# Designing a minibinder for a FimB/Mfa2 family fimbrial subunit

The target was a FimB/Mfa2 family fimbrial subunit from Muribaculaceae.

Target sequence: MKLTCIRHLTGIITLLWGVIALGSLSSCDSAIYDDEGDCSVHYRVTFTYDMNMKWANAFPHEVKSVTLYIYDSNGQLVMSKTDNSAALASPDYFMDVEVLPGKYDLLVWATGKSPVDNPTAFEVASAAPGSAMNTLGAKMPLDGTADAGLYVDRDIVPLYHGIMRGVDFPDTYGNVTLGPVSLTKDTNVMQVLLQNTDGTTMNADDFSFYITAANNELDYLNKVVSTTQFSYRPWAMTLTSASLDKPEAQAASKAPARAQTEANGILAELSTGRLIDTRTPRLVVRRNSDGEDIISINLIQYLLMVKGEYNRQMSDQEYLDRNDNYSLMFFVDDNRNWYIAGGVYINGWRIVPPQDTEL

Starting binder sequence: GDDSNLVVMVDPDKGEIRIFKDKDVDLNSVDSLLKLLKRAYKDADSIELVKRRGDFVKFIVRKDGKEIAENIFLLKKN

Predicted complex (target, then binder):
């Protein structure tokens, strides 16, 4: 390619420079073309993360490491490139790649940053030169044993996936922009608030919170392929108070807020892999004293119930892919579950204490 | 206890979550839930069941063409 390019372009550039001196070339981006230093092509791959609830590109804000994998028409790896630099924060970010002109498939695995210490993460499969595209999945390690139960009790480094097939890398010169490769975020954070209605003290040790799952492995198409059963468990548990002015004061996982009066609620924070609309993970809250499940619900059905009216045109799977942060509130009385199942965001809301008045 | 049902309702106009105890509420019946919501939102122009998924039911409460509340209930099985 370079040799053919140099011979052809030397002749063409000499002829074109003669014509350019006589005419106007403002539409040809003449600032990119020079007479000696840059007869090569510069392929620039761009990325976007707008598959979110804001319909706005959050790549500069959220993505802290991006790996591009480039595959040929036979599905064999040509190159990969990782960028984890501060450059990712630019809204004009692009990744320079060096490949021969041709048609390629682009696959992206990217990560964000967990706000807590010692998170777990999906591990992307090893990609040797010539390896097959369909082997490039991601798998999250599990703790525990089959006898005692497999689990994850840590926050998960945010994971993003993108794929773009049949991308033409043209045989030309100068800067060529390709993409954007559109990313989908795979990881979620759940805030589960268990609120006592009578103002009595709750102890976090009295309850176990978990989400049943079989979703710790993704294939190269971002499909959940695992059948291994495990549970997600809290990575943070915070005591809350009956006199809560605002829930955000108690949501900090690194520095739990001190209750103003008494703790009458428990905020559990869990993280999950990708939620799939046809799967049936369960959210369970268990009272430890007698092993009773005071809450046991189909998590996906519940999350899809809170899908708003103006999001009705969105598919269930797109809703689950776009929404990456869920808040669930459950009320208990005498350590029994009474709950509201609603799309109520409790930030800035005031809880009115129980009244003896009939409706 | 078995002598009262705890009912939690959202009031978006006031930014409040209201908690009631009402032993007469039948959580197994859409009709009973609708009657409950009509008592709780007396000023509403409409209360509509808009979604059912498994045993979950969702109502929207409107006033002056504006959504003022969403309530989701889990229907108890007999």
């Amino acid at each position: 390619m370079k040799l053919t390019c140099i011979r052809h372009l030397t002749g063409i550039i000499t002829l074109l420079w003669g014509v350019i001196a006589l005419g106007s070339l403002s539409s040809c981006d003449s600032a990119i073309y020079d007479d000696e230093g840059d007869c090569s092509v510069h392929y620039r791959v761009t990325f976007t993360y707008d598959m979110n609830m804001k319909w706005a590109n959050a790549f500069p804000h959220e993505v802290k490491s991006v790996t591009l994998y480039i595959y040929d028409s036979n599905g064999q790896l040509v190159m990969s490139k990782t960028d984890n630099s501060a450059a990712l924060a630019s809204p004009d970010y692009f990744m320079d790649v060096e490949v021969l002109p041709g048609k390629y498939d682009l696959l992206v695995w990217a990560t964000g940053k967990s706000p807590v210490d010692n998170p777990t993460a999906f591990e992307v499969a090893s990609a040797a030169p010539g390896s097959a595209m369909n082997t490039l999945g991601a798998k999250m390690p599990l703790d525990g044993t089959a006898d005692a139960g497999l689990y994850v009790d840590r926050d998960i480094v945010p994971l993003y996936h993108g794929i773009m097939r049949g991308v033409d890398f043209p045989d030309t010169y100068g800067n060529v922009t390709l993409g954007p490769v559109s990313l989908t975020k795979d990881t979620n954070v759940m805030q589960v608030l268990l609120q006592n209605t009578d103002g009595t003290t709750m102890n976090a040790d009295d309850f176990s919170f978990y989400i049943t799952a079989a979703n710790n492995e993704l294939d190269y198409l971002n499909k959940v392929v695992s059948t291994t059963q495990f549970s997600y468990r809290p990575w943070a548990m915070t005591l809350t108070s009956a006199s809560l002015d605002k829930p955000e004061a108690q949501a900090a996982s690194k520095a739990p807020a001190r209750a103003q009066t008494e703790a009458n609620g428990i905020l559990a924070e869990l993280s999950t892999g990708r939620l799939i609309d046809t799967r049936t993970p369960r959210l369970v809250v268990r009272r430890n004293s007698d092993g009773e499940d005071i809450i046991s619900i189909n998590l996906i059905q519940y999350l899809l119930m809170v899908k708003g009216e103006y999001n009705r045109q969105m598919s269930d799977q797109e809703y689950l892919d776009r929404n990456d942060n869920y808040s669930l509130m459950f009320f208990v009385d005498d350590n029994r579950n009474w709950y509201i199942a609603g799309g109520v965001y409790i930030n800035g809301w005031r809880i009115v204490p129980p009244q003896d008045t009939e409706l | 206890g078995d002598d009262s049902n705890l009912v939690v309702m959202v009031d978006p106009d006031k930014g409040e979550i209201r908690i009631f105890k009402d032993k007469d509420v039948d959580l197994n019946s859409v009709d009973s839930l609708l009657k409950l919501l009509k008592r709780a939102y007396k000023d509403a122009d409409s209360i509509e069941l808009v979604k059912r998924r498994g045993d979950f039911v969702k109502f929207i409460v409107r006033k002056d063409g504006k959504e003022i509340a969403e309530n989701i209930f889990l229907l108890k099985k007999n």

All structures and outcomes were computed predictions, and none was measured in a laboratory.

## The first two strands and their surroundings

In round 1, the binder swaps Ser4Leu/Val10Trp made the predicted interaction neither stronger nor weaker than that of the starting design, which remained the running best. Loop position 4 exchanged a glancing contact with target Trp338 for one with Ile340. On strand 1, Val10 had rested against target Val344 and Trp349, whereas the larger tryptophan met only Trp349. The binder also shifted, losing the packing of its Pro12 against target Trp349 and of its Glu16 against target Arg350.

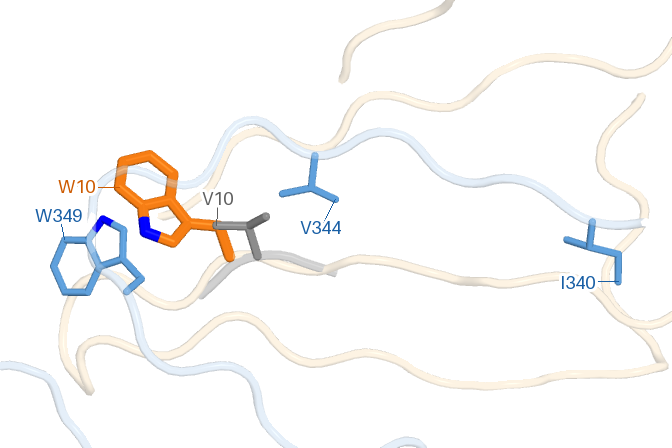
Val10Trp is shown near target Val344 and Trp349, with the old side chain gray, the new one orange and target residues blue. These views use one predicted model apiece and draw its polar contacts as dashes; only those that persist from model to model count as bonds in the text.

In round 2, the binder with Val10Met/Ile19Leu was predicted to outbind the running best, and both swaps were carried forward. The flexible Met10 retained target Trp349 and reached Gly342 in place of Val344. On strand 2, Leu19 kept target Thr197 and Pro354, traded Phe331 for Ile351 and Pro353, and added a backbone hydrogen bond to Val352. Closer pairing with this target strand may have helped, although neither swap was tested alone.

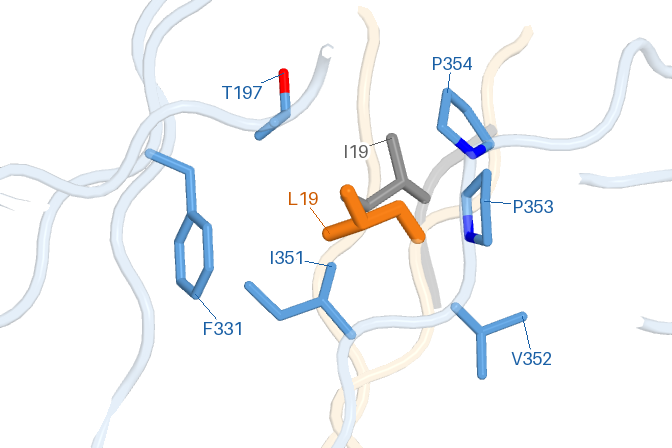
Ile19Leu is shown with target Thr197, Phe331 and Ile351 through Pro354.

Round 3 examined Asn5Ile/Arg39Trp, and the result was a loss of predicted binding relative to the running best. Asn5 on strand 1 had only grazed target Tyr339, while Arg39 on helix 1 had leaned against target Leu359. Both swaps replaced polar side chains with hydrophobic ones, but the variant could not be placed reliably on the target, so the cause remained unclear.

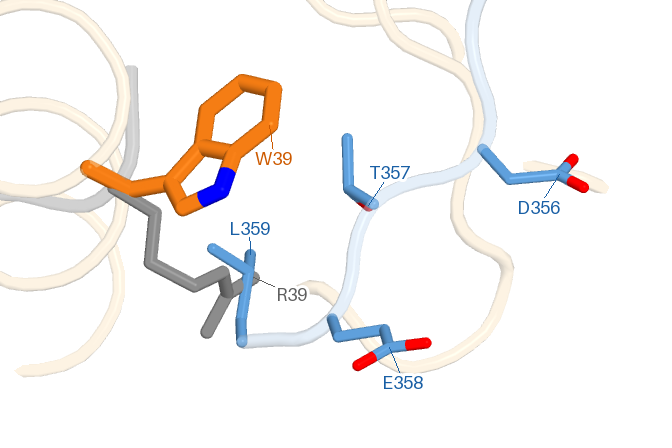
Arg39Trp is shown with target Asp356 through Leu359.

With Asp3Glu/Lys51Phe in place in round 4, the target was predicted to be engaged far worse than by the running best. Loop residue Asp3 had made little contact with target Asn337. Lys51 on strand 3, however, had lain against target Met305 and hydrogen-bonded to the backbone of Leu304. A phenylalanine side chain cannot donate that bond, a plausible reason for the loss, though the variant's position was too uncertain to confirm it.

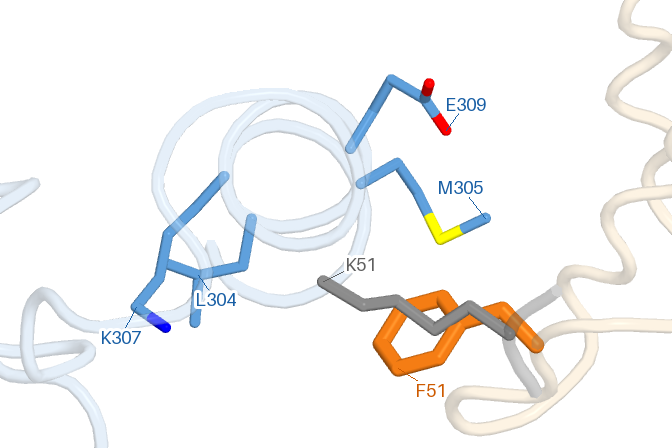
Lys51Phe is shown with target Leu304, Met305, Lys307 and Glu309.

In round 5, Val8Phe/Lys21Thr weakened the modelled interaction relative to the running best. Val8 on strand 1 had sat against target Phe331, and Lys21 on strand 2 had skimmed target Pro354 through Thr357. No dependable arrangement emerged for the variant. The ring may have been too bulky for the valine's site, but the threonine could also have contributed.

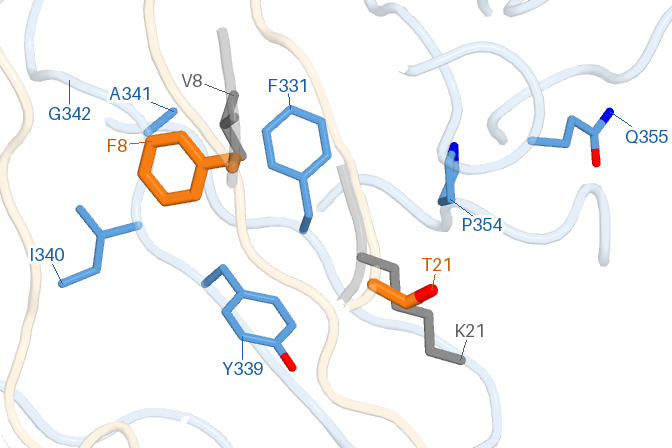
Val8Phe/Lys21Thr is shown with target residues including Phe331, Tyr339, Pro354 and Gln355.

In round 6, the binder with Val8Phe/Gly54Thr was predicted to underperform the running best by a wide margin. Its placement was again uncertain. A second loss with Phe8 supported the idea of crowding near target Phe331. Binder Gly54 had scarcely met target Gln301, but threonine restricts backbone angles that glycine allows and may have strained that loop.

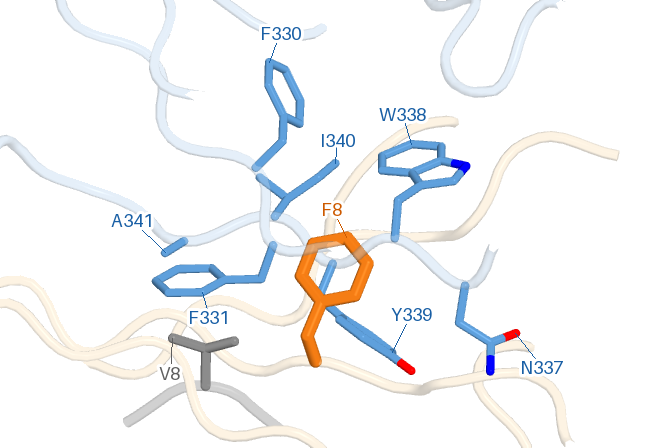
Val8Phe is shown near target Phe331, Tyr339 and Ala341, with the variant laid onto the earlier design's pose.

## Side chains across the sheet

Round 7 tested Ile72Phe/Leu74Ile, and computed binding fell below that of the running best. Both positions lay on strand 5, where Ile72 had contacted target Tyr302 and Met305, and Leu74 had contacted target Trp338. The swaps kept both sites hydrophobic, which suggested a problem of shape, but the new contacts could not be established.

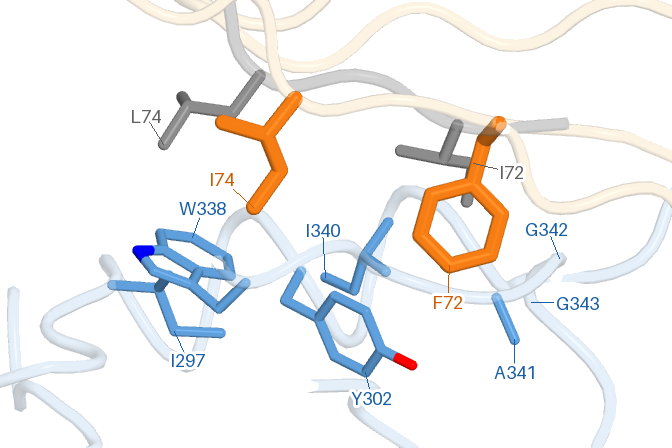
Ile72Phe/Leu74Ile is shown with target residues including Tyr302, Trp338 and Ile340.

With Glu16Gln/Val57Ile in round 8, the binder was expected to engage the target about as well as the running best, and the swaps were not kept. On strand 2, neutral Gln16 lost the salt bridge to target Arg350 but still lay against Arg350 and Val352. Position 57 on strand 4 only brushed target Met305 with either side chain. The charge pair therefore appeared dispensable while the packing remained.

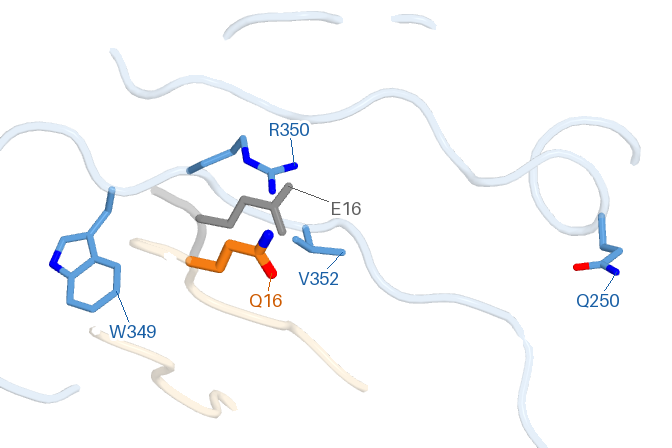
Glu16Gln is shown with target Trp349, Arg350 and Val352.

In round 9, Lys21Ala/Lys58Arg made the predicted interaction weaker than that of the running best. Lys58 on strand 4 had rested on target Met305 and hydrogen-bonded to its backbone. Arginine kept the charge but brought a broader tip, while alanine removed most of the lightly engaged binder Lys21 side chain. Without a trustworthy model of the complex, neither change could be singled out.

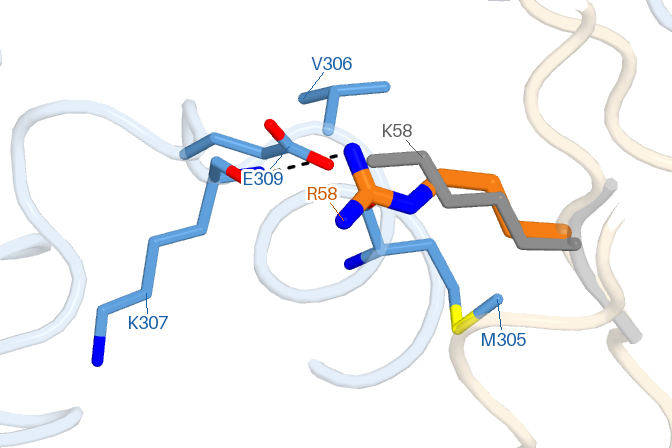
Lys58Arg is shown with target Met305, Val306, Lys307 and Glu309.

In round 10, the binder with Arg18Tyr/Lys21Val/Arg39Tyr underperformed the running best in the prediction. Arg18 on strand 2 had contacted target Val352, and binder Lys21 and Arg39 had faced the target's C-terminal tail. Removing three positive charges may have reduced attraction to that tail, which carries Asp356 and Glu358. This remained conjecture, because the variant's binding mode was unresolved.

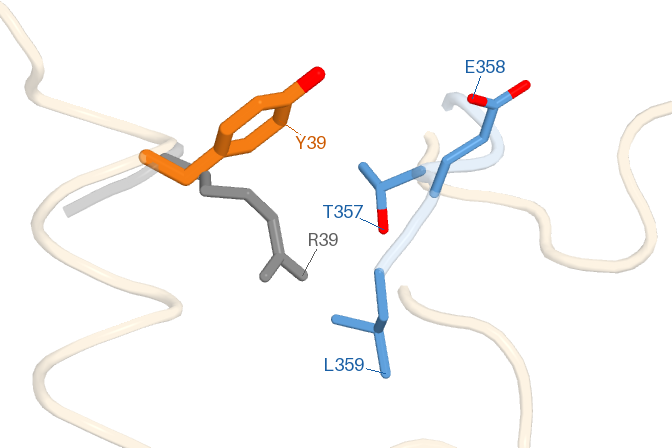
Arg39Tyr is shown near target Thr357, Glu358 and Leu359, with the variant laid onto the earlier design's pose.

## The target's helix and aromatic patch

Round 11 examined Arg53Leu/Leu74His, and the result was a predicted gain in binding, making this variant the running best. On strand 3, Leu53 gave up the arginine's salt bridge to target Asp316 but kept its contacts with Gln301, Leu304 and Met305. Leucine plausibly suited this largely nonpolar helix face. His74 lay against target Trp338, as the leucine had.

Elsewhere, binder Leu19 gained target Phe331, binder Lys76 gained target Trp338, and binder Ile72 traded target Tyr302 for Gly342. The benefit could have come from either swap or from these wider adjustments.

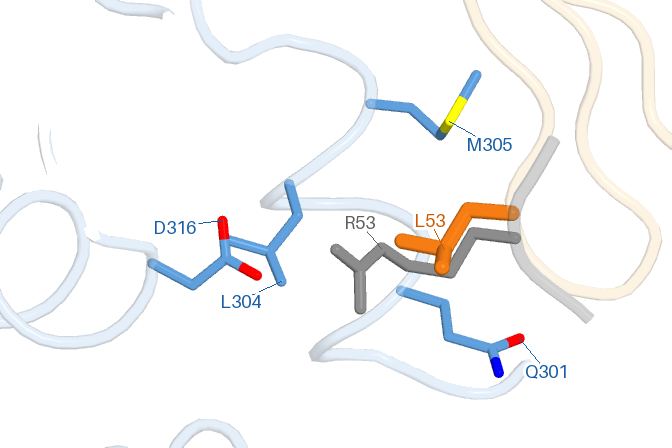
Arg53Leu is shown with target Gln301, Leu304, Met305 and Asp316.

With Pro12Phe/Arg18Val/Leu19Phe in place in round 12, the target was predicted to be engaged far better than by the running best, and all three swaps were kept. Loop residue Phe12 offered target Trp349 an aromatic partner in place of proline. Val18, a residue well suited to strands, maintained the contact with target Val352. Phe19 retained target Thr197, Phe331, Ile351 and Pro354, let go of Pro353, and made its backbone hydrogen bond with Gln355 instead of Val352.

Binder Leu6 also reached target Pro354, and binder Asn71 formed hydrogen bonds to the target backbone at Ile340 and Gly342. In exchange, binder Val8 lost target Phe331 and Ala341, and binder Lys58 lost its bond to target Met305. Fuller hydrophobic packing probably contributed, but the gain belonged to the three swaps together.

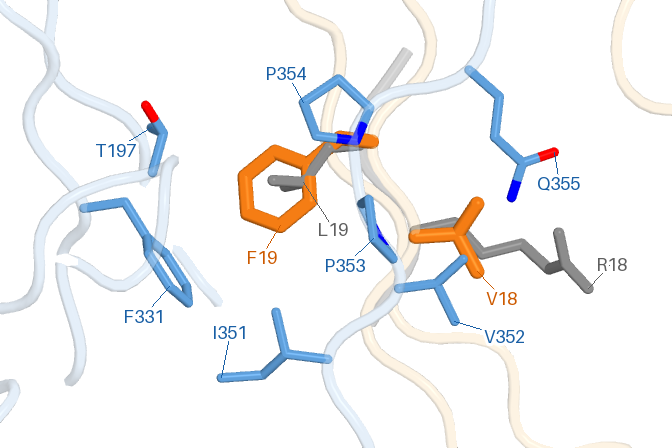
Arg18Val/Leu19Phe is shown with target Thr197, Phe331 and Ile351 through Gln355.

## The rim and the target's tail

In round 13, Lys42Thr/Glu70Lys made the modelled interaction much weaker than that of the running best. Loop position 42 had no lasting contact with the target before or after. Glu70 on strand 5 had just reached target Glu309, yet lysine formed no stable pair there despite its complementary charge. The binder shifted: its Leu6 gained target Asp333, its Asn71 lost the bonds to the target backbone, and its Ile72 lost target Tyr302. The harm thus seemed indirect.

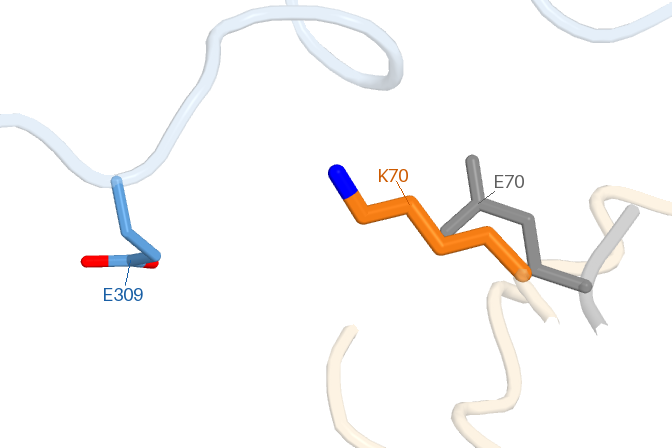
Glu70Lys is shown with target Glu309.

In round 14, the binder with Phe20Arg/Leu53Ala was predicted to fall far short of the running best. On strand 2, Arg20 lay against target Leu359, whereas the phenylalanine had covered Thr357. Ala53 lost target Leu304 and hardly reached Gln301 and Met305, suggesting that it was too short to cover the helix as arginine and leucine had. The bonds from binder Asn71 vanished again, and restored hydrogen bonds from binder Phe19 and Lys58 did not compensate.

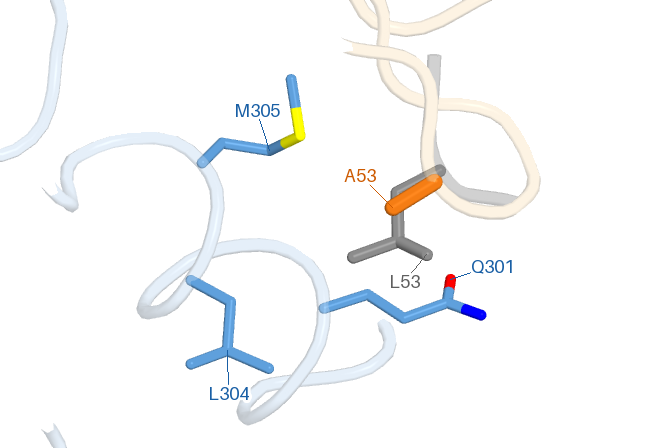
Leu53Ala is shown with target Gln301, Leu304 and Met305.

Round 15 tested Lys21Asp/Asn71Trp, and the result was a large loss of predicted binding against the running best. The backbone of binder Lys21 had by then been hydrogen-bonded to target Gln355 and Thr357, but Asp21, in a displaced binder, only grazed target Pro256 and Ala257. The acidic tail may have repelled it. On strand 5, Trp71 lost the asparagine's hydrogen bonds and merely brushed target Gly342. Target Arg350 also lost its backbone bond to binder Gly15 and its salt bridge to binder Glu16.

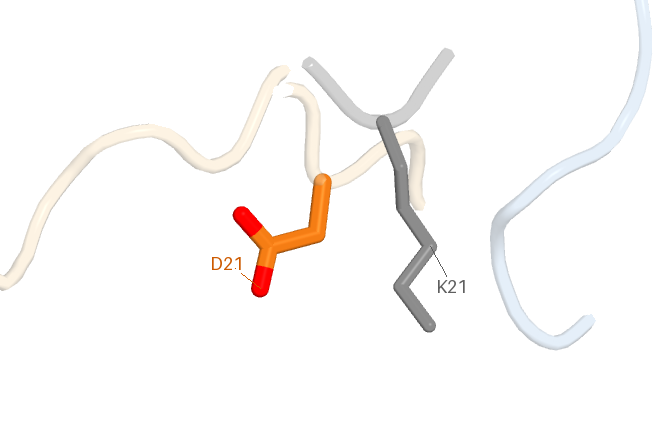
Lys21Asp is shown with the old binder laid onto the new pose and no target residue close enough to draw.

With Leu36Ile/Arg52His in round 16, the binder was expected to engage the target less well than the running best. Position 36 on helix 1 stayed in marginal contact with target Thr357, and position 52 on strand 3 lost a faint contact with target Met305. Binder Ser4 gained a hydrogen bond to target Asn337, and binder Lys23 a salt bridge to target Glu358, so the contacts did not explain the loss.

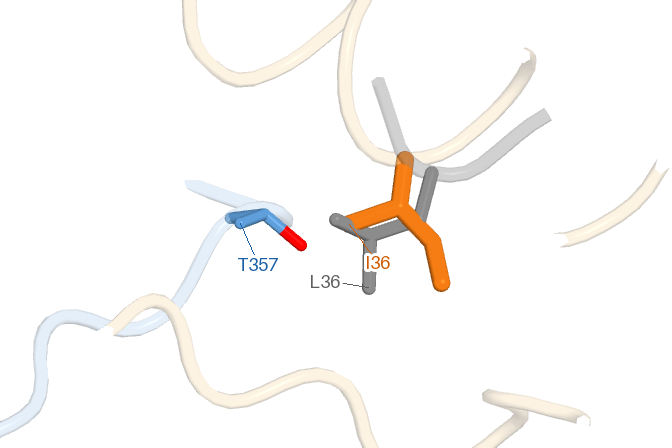
Leu36Ile is shown with target Thr357.

## The whole interface

The best design overall came from round 12. It differed from the start by Val10Met/Pro12Phe/Arg18Val/Ile19Phe/Arg53Leu/Leu74His and was predicted to bind far better, with a confidently modelled interface.

Final binder sequence: GDDSNLVVMMDFDKGEIVFFKDKDVDLNSVDSLLKLLKRAYKDADSIELVKRLGDFVKFIVRKDGKEIAENIFHLKKN

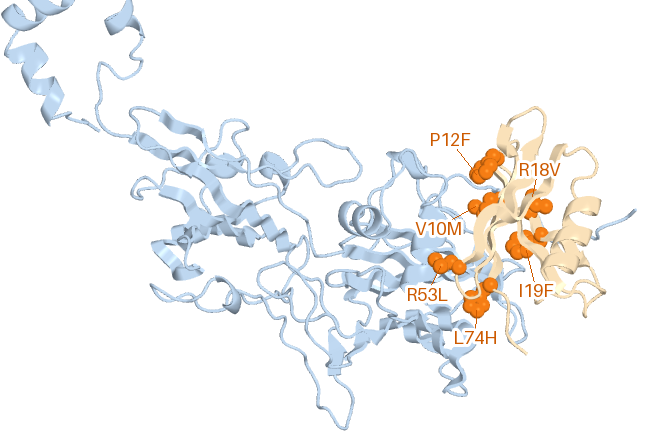
The final complex is shown with the target pale blue, the binder pale orange and the side chains that differ from the start as orange spheres.

The predictions favored a binder whose second strand paired with the target backbone between Arg350 and Thr357, through binder Gly15, Ile17, Phe19 and Lys21. Hydrophobic side chains accompanied this pairing: Ile17 and Phe19 against target Phe331 and Ile351, Val18 against target Val352, and Met10 and Phe12 against target Trp349. The target helix around Met305 was best served by substantial nonpolar side chains at binder positions 53, 56 and 72. Hydrogen-bond donors at binder Lys51 and Asn71 reached the target backbone, and binder His74 lay against target Trp338. The salt bridges from binder positions 16 and 53 appeared expendable.

The predictions disfavored variants with aromatic residues at binder positions 8, 39, 51, 71 or 72, alanine at 53, arginine at 20 or lysine at 70, as well as every variant that replaced Lys21. Because each swap came with others, these cautions were inferences about individual positions. Overall, the predictions favored filling out existing hydrophobic contacts while preserving the strand pairing and the polar anchors to the target backbone.